The target was a YbjN domain-containing protein from Bacteroidota: MTSIETVKQYIRHLCADIGVNADDIYNEQTGAWYFVQGSSTIEVFLTAQKNPEQEQQIFIRCMSPLCAIPRDIPKQFMLYKTALAINATYLGYKLTADESRGILCAVTERNIEGMDYTEMINLIRDLGFWAGKLDLFLKKEMLAS

The starting antibody Fv, numbered sequentially along each chain, was: VH: QVQLVQSGAEVKKPGSSVKVSCKASGGTYTSNQYSWVRQAPGQGLEWMGWIDSHIGVTNYAQKFQGRVIITADESSNTAYMELNSLKSEDTAVYYCAKKSLKKVRLGLSVLTWGLNIWGQGTMVTVSS VL: DIVLTQTPLSLPVSLGDQASISCRSSQSLLDSNGNNSVHWYLQKPGQSPKLLIYKTSKRASGVPDRFSGSGSGTDFTLKISRVEAEDLGVYFCSQQFVDGRVTFGAGTKLELK

This is the structural model for those sequences.
Amino acid sequence: MTSIETVKQYIRHLCADIGVNADDIYNEQTGAWYFVQGSSTIEVFLTAQKNPEQEQQIFIRCMSPLCAIPRDIPKQFMLYKTALAINATYLGYKLTADESRGILCAVTERNIEGMDYTEMINLIRDLGFWAGKLDLFLKKEMLAS
Amino acid sequence: QVQLVQSGAEVKKPGSSVKVSCKASGGTYTSNQYSWVRQAPGQGLEWMGWIDSHIGVTNYAQKFQGRVIITADESSNTAYMELNSLKSEDTAVYYCAKKSLKKVRLGLSVLTWGLNIWGQGTMVTVSS
Amino acid sequence: DIVLTQTPLSLPVSLGDQASISCRSSQSLLDSNGNNSVHWYLQKPGQSPKLLIYKTSKRASGVPDRFSGSGSGTDFTLKISRVEAEDLGVYFCSQQFVDGRVTFGAGTKLELK
Repeated sequence: MTSIETVKQYIRHLCADIGVNADDIYNEQTGAWYFVQGSSTIEVFLTAQKNPEQEQQIFIRCMSPLCAIPRDIPKQFMLYKTALAINATYLGYKLTADESRGILCAVTERNIEGMDYTEMINLIRDLGFWAGKLDLFLKKEMLAS
Repeated sequence: QVQLVQSGAEVKKPGSSVKVSCKASGGTYTSNQYSWVRQAPGQGLEWMGWIDSHIGVTNYAQKFQGRVIITADESSNTAYMELNSLKSEDTAVYYCAKKSLKKVRLGLSVLTWGLNIWGQGTMVTVSS
Repeated sequence: DIVLTQTPLSLPVSLGDQASISCRSSQSLLDSNGNNSVHWYLQKPGQSPKLLIYKTSKRASGVPDRFSGSGSGTDFTLKISRVEAEDLGVYFCSQQFVDGRVTFGAGTKLELK
């Protein structure tokens, strides 16, 4: 059993606890499981990178779409500046631009090594909670400008 | 049980515009996405586009790009589809449709797949 | 773009018959896990479409077990084991892309002989 397989078993366990089949919420093209908390979608997937020693590290990553990136350059600049200020101030997540979808996302990740089931659930639910708060804040901030 | 209620039938002249509304009501939370699908008399289903009413992102079918504008008001749970430069070929029933949420535990929900909530349809007739 | 080709376009049946409707995708829908995203809808005369099958083989809520879906890659099938009068109408296959775009097949009319 690999570390990846353990996380997949955690996902199946979470889905069973909530009364769904994990395959029903998995998208094969994106490699992600899709959850919703409040109005926020949470995309959960595994990704890999190599450390300087060329050893593969596996991360679980959670992403939540927050808002469209405005095409108006002054508004886009204000959004990015606000996102960077949030990243400097708050912990446990970061705001990123997904240019392929034209959206700003909240993101969190961790190395799967040593992660247990409760830690995975908290990672997912904490992001969903903060994405909900961020959605409301960003809408007010962008409208007020 | 969520319902989608659309605005009433319209008769339009060629070259004009139509704006159809779709209000979601009568249940707990559904997805933020509204799809618009039309069906000309005696013909099949044709997807026009969708909006995510929460994040404000749209995606339009290439055939309608430049003529369709899909908007939403999240606070009123209402989406709108506006089709401009109407032609007789635009005579159709226009549907809105959504995915539902499956109620879950631990504060999490999941989306169902496929469009399982449909509005009643809005007949738009374009006649010269 | 993906094109969904349904056959037949018209399927005359007697009540109690088995019926089979084909949907062929212009590109493979299979990914590394072999899962599929073809969906099936029934539209009865004068009604909105209703979802029958999602993700190729999973029945929507309230759909009788006489409906079954199968397939992978480019070839997908909807079967009705014993046609009832309430099953008459037009059947559409459909696919949804990751970015939310949707395509429909042209439809198959299930009608009495």

All structures and binding effects described here were predicted by computation, not measured.

The first design carried VH L108N, replacing a CDR-H3 leucine that lay against target Q37. Relative to the starting Fv, the initial reference, this was expected to hurt binding. No reliable pose emerged, suggesting that a small polar amide could not replace the nonpolar side chain.

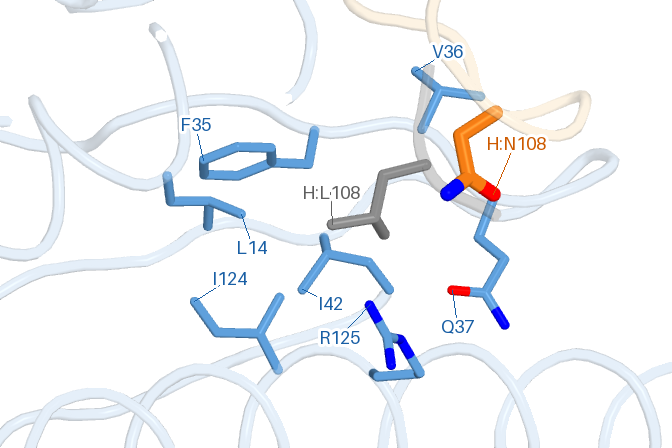
VH L108N is shown with the old side chain in gray, the new one in orange and target residues, including F35, Q37 and I124, in blue. Only one of the repeated predictions is pictured each time, with dashes for its possible hydrogen bonds; a bond that most other predictions lack is treated as absent in the text.

VH K102F replaced a CDR-H3 lysine that touched target V20 and hydrogen-bonded to the backbone of target G19. Predicted binding was essentially unchanged. Phenylalanine kept the contact without the hydrogen bond, which therefore seemed dispensable.

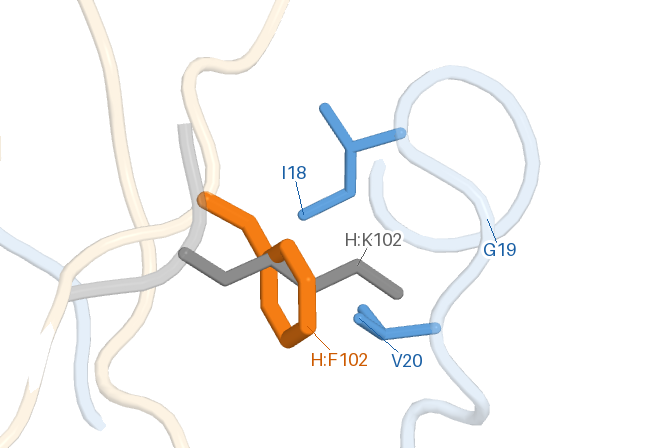
VH K102F is shown beside target I18, G19 and V20.

In CDR-H3, VH L106 rested on target I18 and hydrogen-bonded through its backbone to target R125. The mutation VH L106E was expected to hurt. The complex could not be modelled with confidence, perhaps because a carboxylate was costly to bury beside isoleucine.

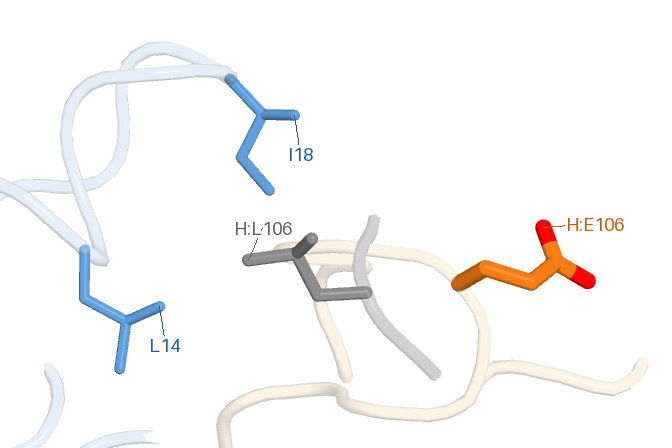
VH L106E is shown with target L14 and I18.

VH S109Y enlarged a CDR-H3 serine that contacted target V36 and shared a backbone hydrogen bond with it. The expected effect was neutral. Both interactions survived, consistent with a main-chain pairing that did not require serine.

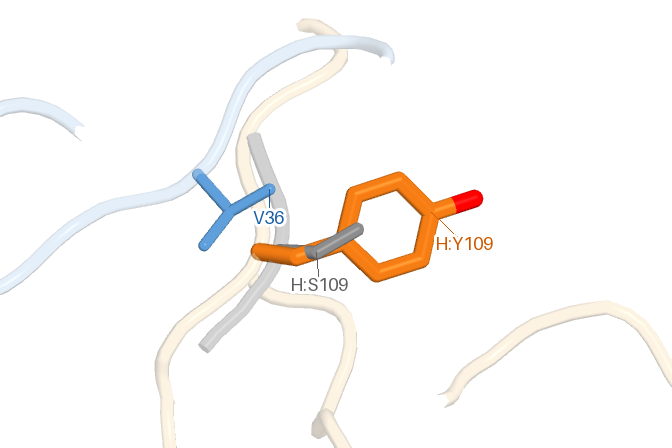
VH S109Y is shown next to target V36.

In CDR-H2, VH H54 lay against target S39 and D135 and hydrogen-bonded to target D135 and K139. VH H54Q was expected neither to help nor to hurt. Glutamine lost the side-chain hydrogen bonds but kept the packing and a bond from its backbone to target K139, which apparently sufficed.

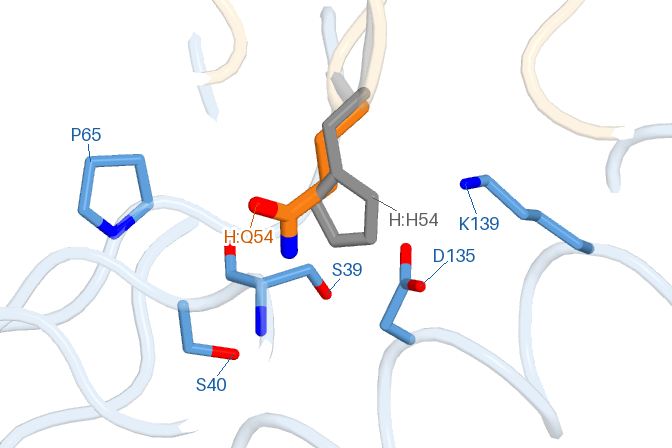
VH H54Q is shown among target S39, D135 and K139.

VL D31Y removed a CDR-L1 aspartate that pressed against the similarly charged target E28. This mutation was expected to help, and the design became the reference. Tyrosine only grazed target Q29, so the gain probably came from relieving charge repulsion more than from new packing.

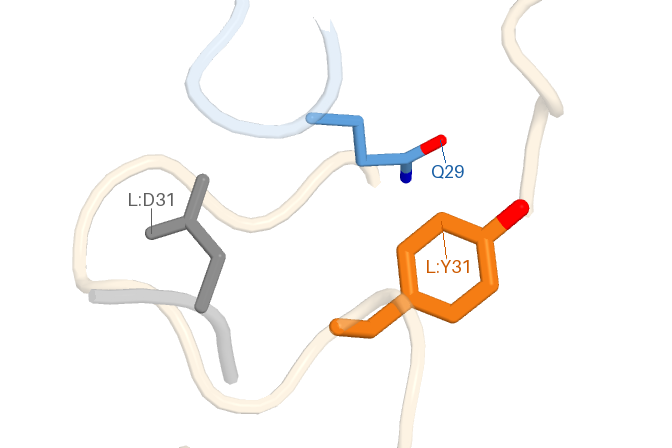
VL D31Y is shown near target Q29, with the previous binder superimposed on the new pose.

The next design was VH H54T/VL K55A. The histidine had engaged target S39, D135 and K139, while the CDR-L2 lysine had hydrogen-bonded to the target backbone at D23 and Y26. Together, the mutations were expected to hurt severely. No dependable pose was found. The earlier tolerance of glutamine at VH 54 cast suspicion on losing the lysine, but threonine is shorter and branched, so either mutation could have been responsible.

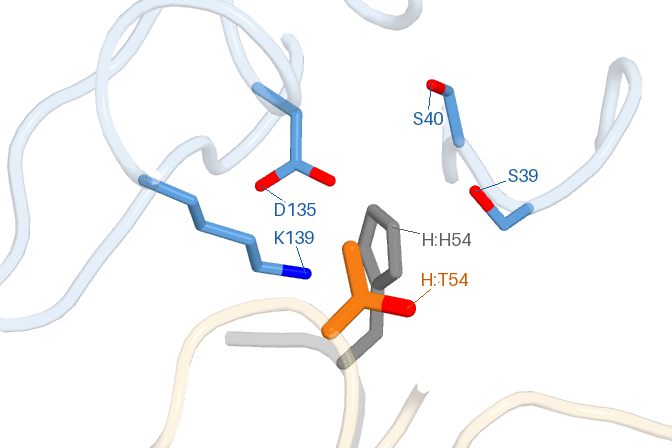
VH H54T is shown with target S39, S40, D135 and K139.

VH L108F/VL N35S changed the leucine beside target Q37 and a CDR-L1 asparagine that touched target E28. The pair was expected to help and joined VL D31Y in the reference. Phenylalanine reached target I18, F35 and I124, serine stayed against target E28, and VH R105 gained a backbone pairing with target I18. Better filling of a hydrophobic patch was a plausible cause, although neither mutation was tested alone.

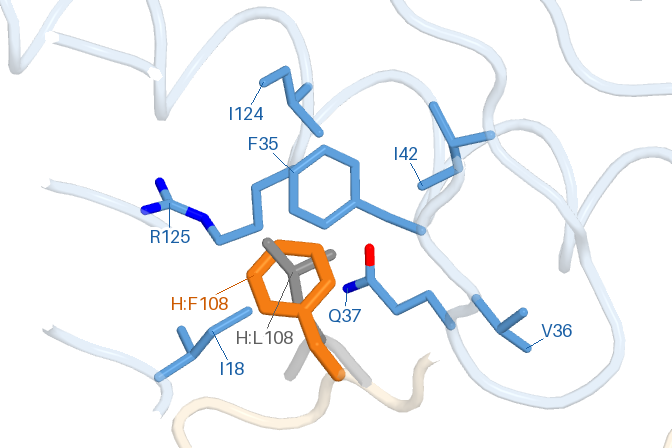
VH L108F is shown among target residues including I18, F35, Q37 and I124.

VL S35T added a methyl group to the new serine beside target E28. Little change in binding was expected, and serine was retained. Threonine made only marginal contact with the glutamate, suggesting that close packing here mattered little.

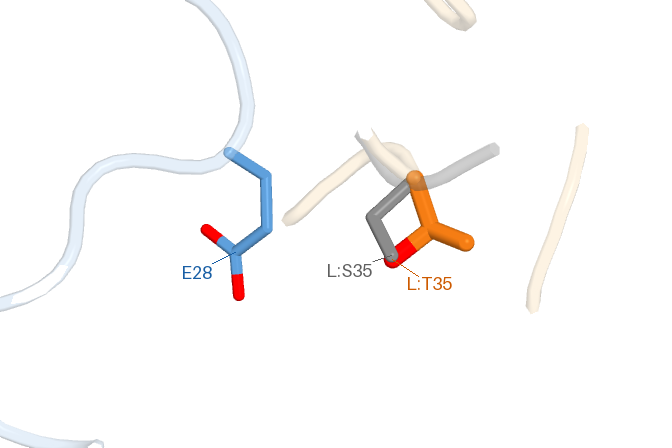
VL S35T is shown beside target E28.

VH R105W replaced a CDR-H3 arginine that hydrogen-bonded to the backbone of target D17, besides touching and pairing with target I18. The prediction was that it would hurt. Tryptophan preserved the interactions with target I18 but not the bond to D17, pointing to a useful role for arginine's flexible, hydrogen-donating side chain.

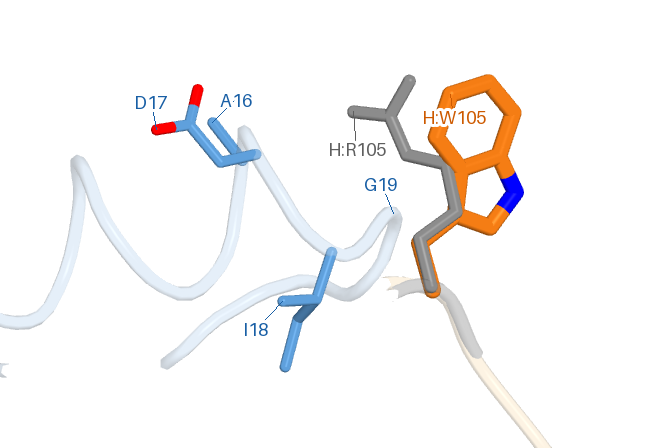
VH R105W is shown alongside target A16, D17, I18 and G19.

VL N33K/Y54G altered a CDR-L1 asparagine, hydrogen-bonded to target Y26 and the backbone of target E28, and a framework tyrosine that skimmed target D24. No appreciable effect was expected. Lysine scarcely reached target E28, glycine made no lasting contact, and the salt bridge from VL K55 to target E28 disappeared. New contacts, VH F108 with target R125 and VH W113 with target D24, may have compensated.

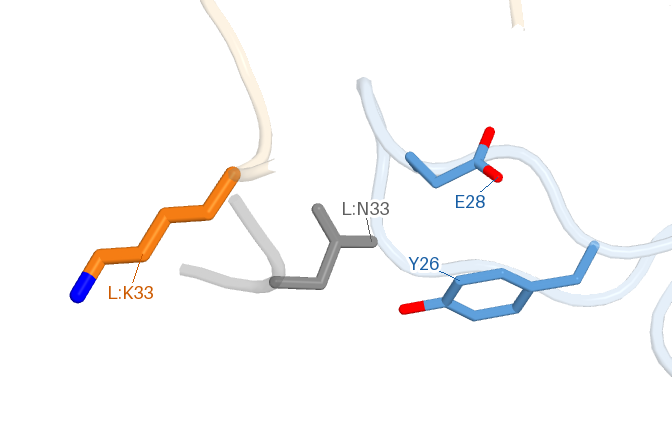
VL N33K is shown with target Y26 and E28.

In CDR-L1, VL S37 formed a hydrogen bond to target E28. VL S37Y was expected to hurt greatly. Tyrosine merely brushed target Y26, while target E28 lost bonds to VL N33 and K55 and turned to VL S32. Similar losses had just been tolerated, so crowding by the large ring may have mattered more.

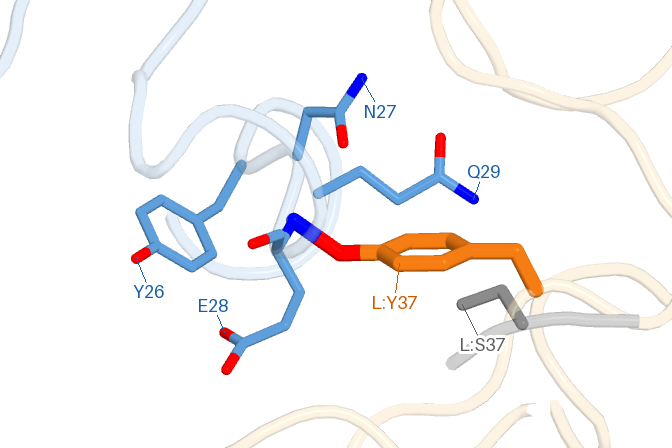
VL S37Y is shown near target Y26, N27, E28 and Q29.

VH S109V returned to the serine paired with target V36. This design, too, was expected to hurt binding substantially. The local contacts persisted, although VH F108 lost target I124 and VL S37 lost its bond to target E28. Because tyrosine had been tolerated, size alone was an unlikely cause. Valine's branching next to the backbone may have strained the loop, but the contacts did not establish this.

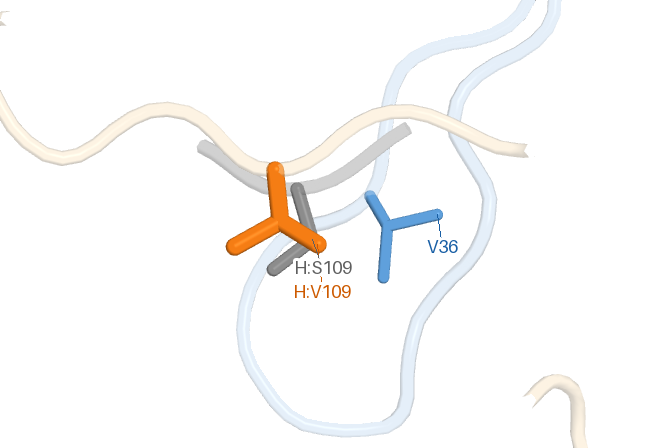
VH S109V is shown against target V36.

VH V110K put a charge in place of a CDR-H3 valine nestled against target V20 and I25. It was expected to hurt. Lysine kept target V20 and formed a salt bridge with target D24 but left I25, while VH F108 lost target I124. The ion pair apparently did not repay the lost hydrophobic packing.

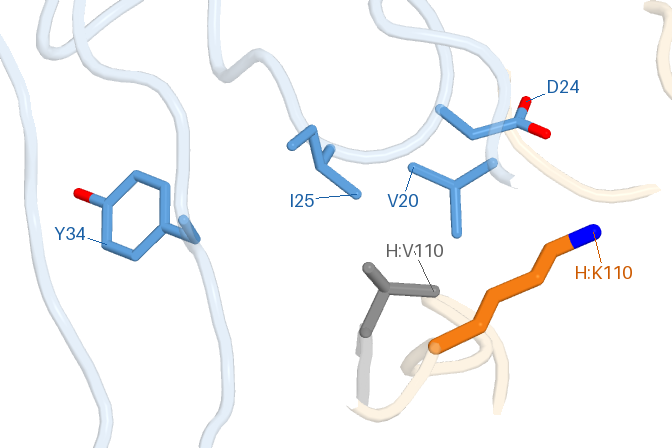
VH V110K is shown with target V20, D24, I25 and Y34.

VH G56M added a side chain to a CDR-H2 glycine at the fringe of target A68. Expected binding stayed about level. Methionine engaged that alanine no more closely, so its added bulk seemed to go unused.

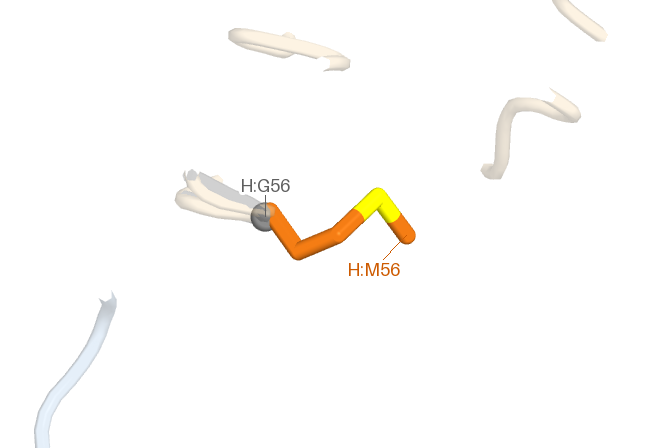
VH G56M is shown with no target residue near enough to draw.

VH K102R exchanged a lysine that by now only grazed target G19. The mutation was expected to help and was carried into the reference. Arginine lightly touched target G19 and V20, VH F108 gained contact with target R125, and VL S37 lost its bond to target E28. These shifts did not clearly explain the gain, since the same VH F108 contact had appeared in designs that brought no benefit.

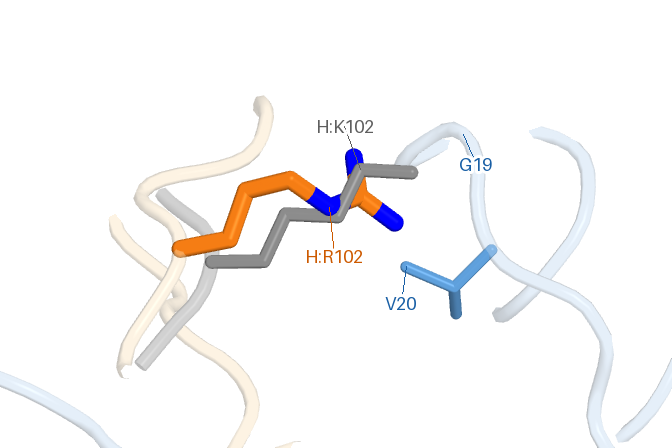
VH K102R is shown beside target G19 and V20.

VL Q96E changed a CDR-L3 glutamine whose backbone hydrogen-bonded to target Q29. The substitution was expected to hurt. Glutamate held no persistent target contact, possibly because its charge was unwelcome near the acidic loop containing target E28.

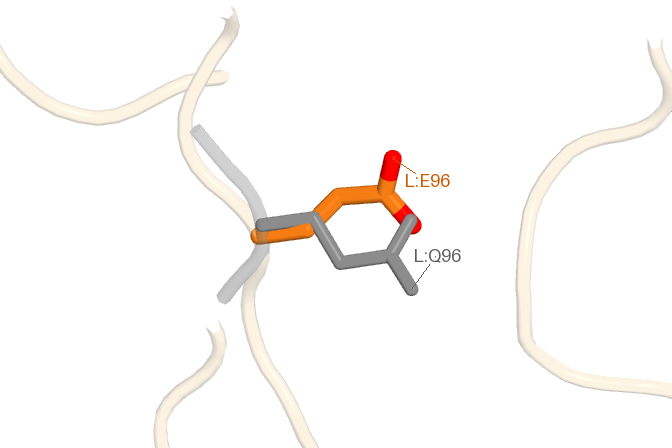
VL Q96E is shown with no target residue within drawing range.

The best design overall combined VH K102R/L108F with VL D31Y/N35S. It was predicted to bind far better than the starting Fv, with moderate confidence in the modelled interface.

Its sequence was: VH: QVQLVQSGAEVKKPGSSVKVSCKASGGTYTSNQYSWVRQAPGQGLEWMGWIDSHIGVTNYAQKFQGRVIITADESSNTAYMELNSLKSEDTAVYYCAKKSLRKVRLGFSVLTWGLNIWGQGTMVTVSS VL: DIVLTQTPLSLPVSLGDQASISCRSSQSLLYSNGSNSVHWYLQKPGQSPKLLIYKTSKRASGVPDRFSGSGSGTDFTLKISRVEAEDLGVYFCSQQFVDGRVTFGAGTKLELK

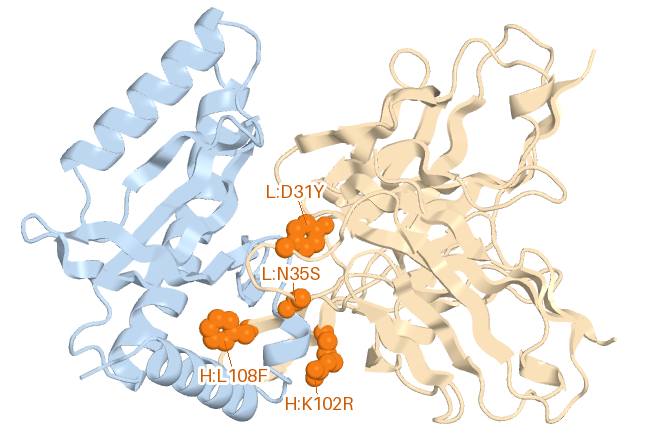
The whole final complex is shown with the target in pale blue, the binder in pale orange and the mutated side chains as orange spheres.

Taken together, the predictions favored a CDR-H3 that covered the target's hydrophobic surface with nonpolar side chains: VH L106 on target I18, VH V110 on target V20 and I25, and VH F108, introduced together with VL S35, on target I18, F35 and I124. Backbone pairing from VH R105 to target I18 and from VH S109 to target V36 accompanied this packing. Arginine was preferred at VH 102 and 105, while VH 109 accepted serine or tyrosine. In CDR-H2, VH 54 accepted histidine or glutamine beside target D135, and the untested VH I55 covered target P65 to C67.

Around the acidic target residues D23 and E28, the predictions favored an uncharged residue at VL 31, small polar residues at VL 35 and 37 and, less certainly, lysine at VL 55. They argued against acidic side chains at VL 31 and 96, a bulky ring at VL 37, valine at VH 109, and polar or charged replacements at VH 106, 108 and 110, even one that offered a new salt bridge.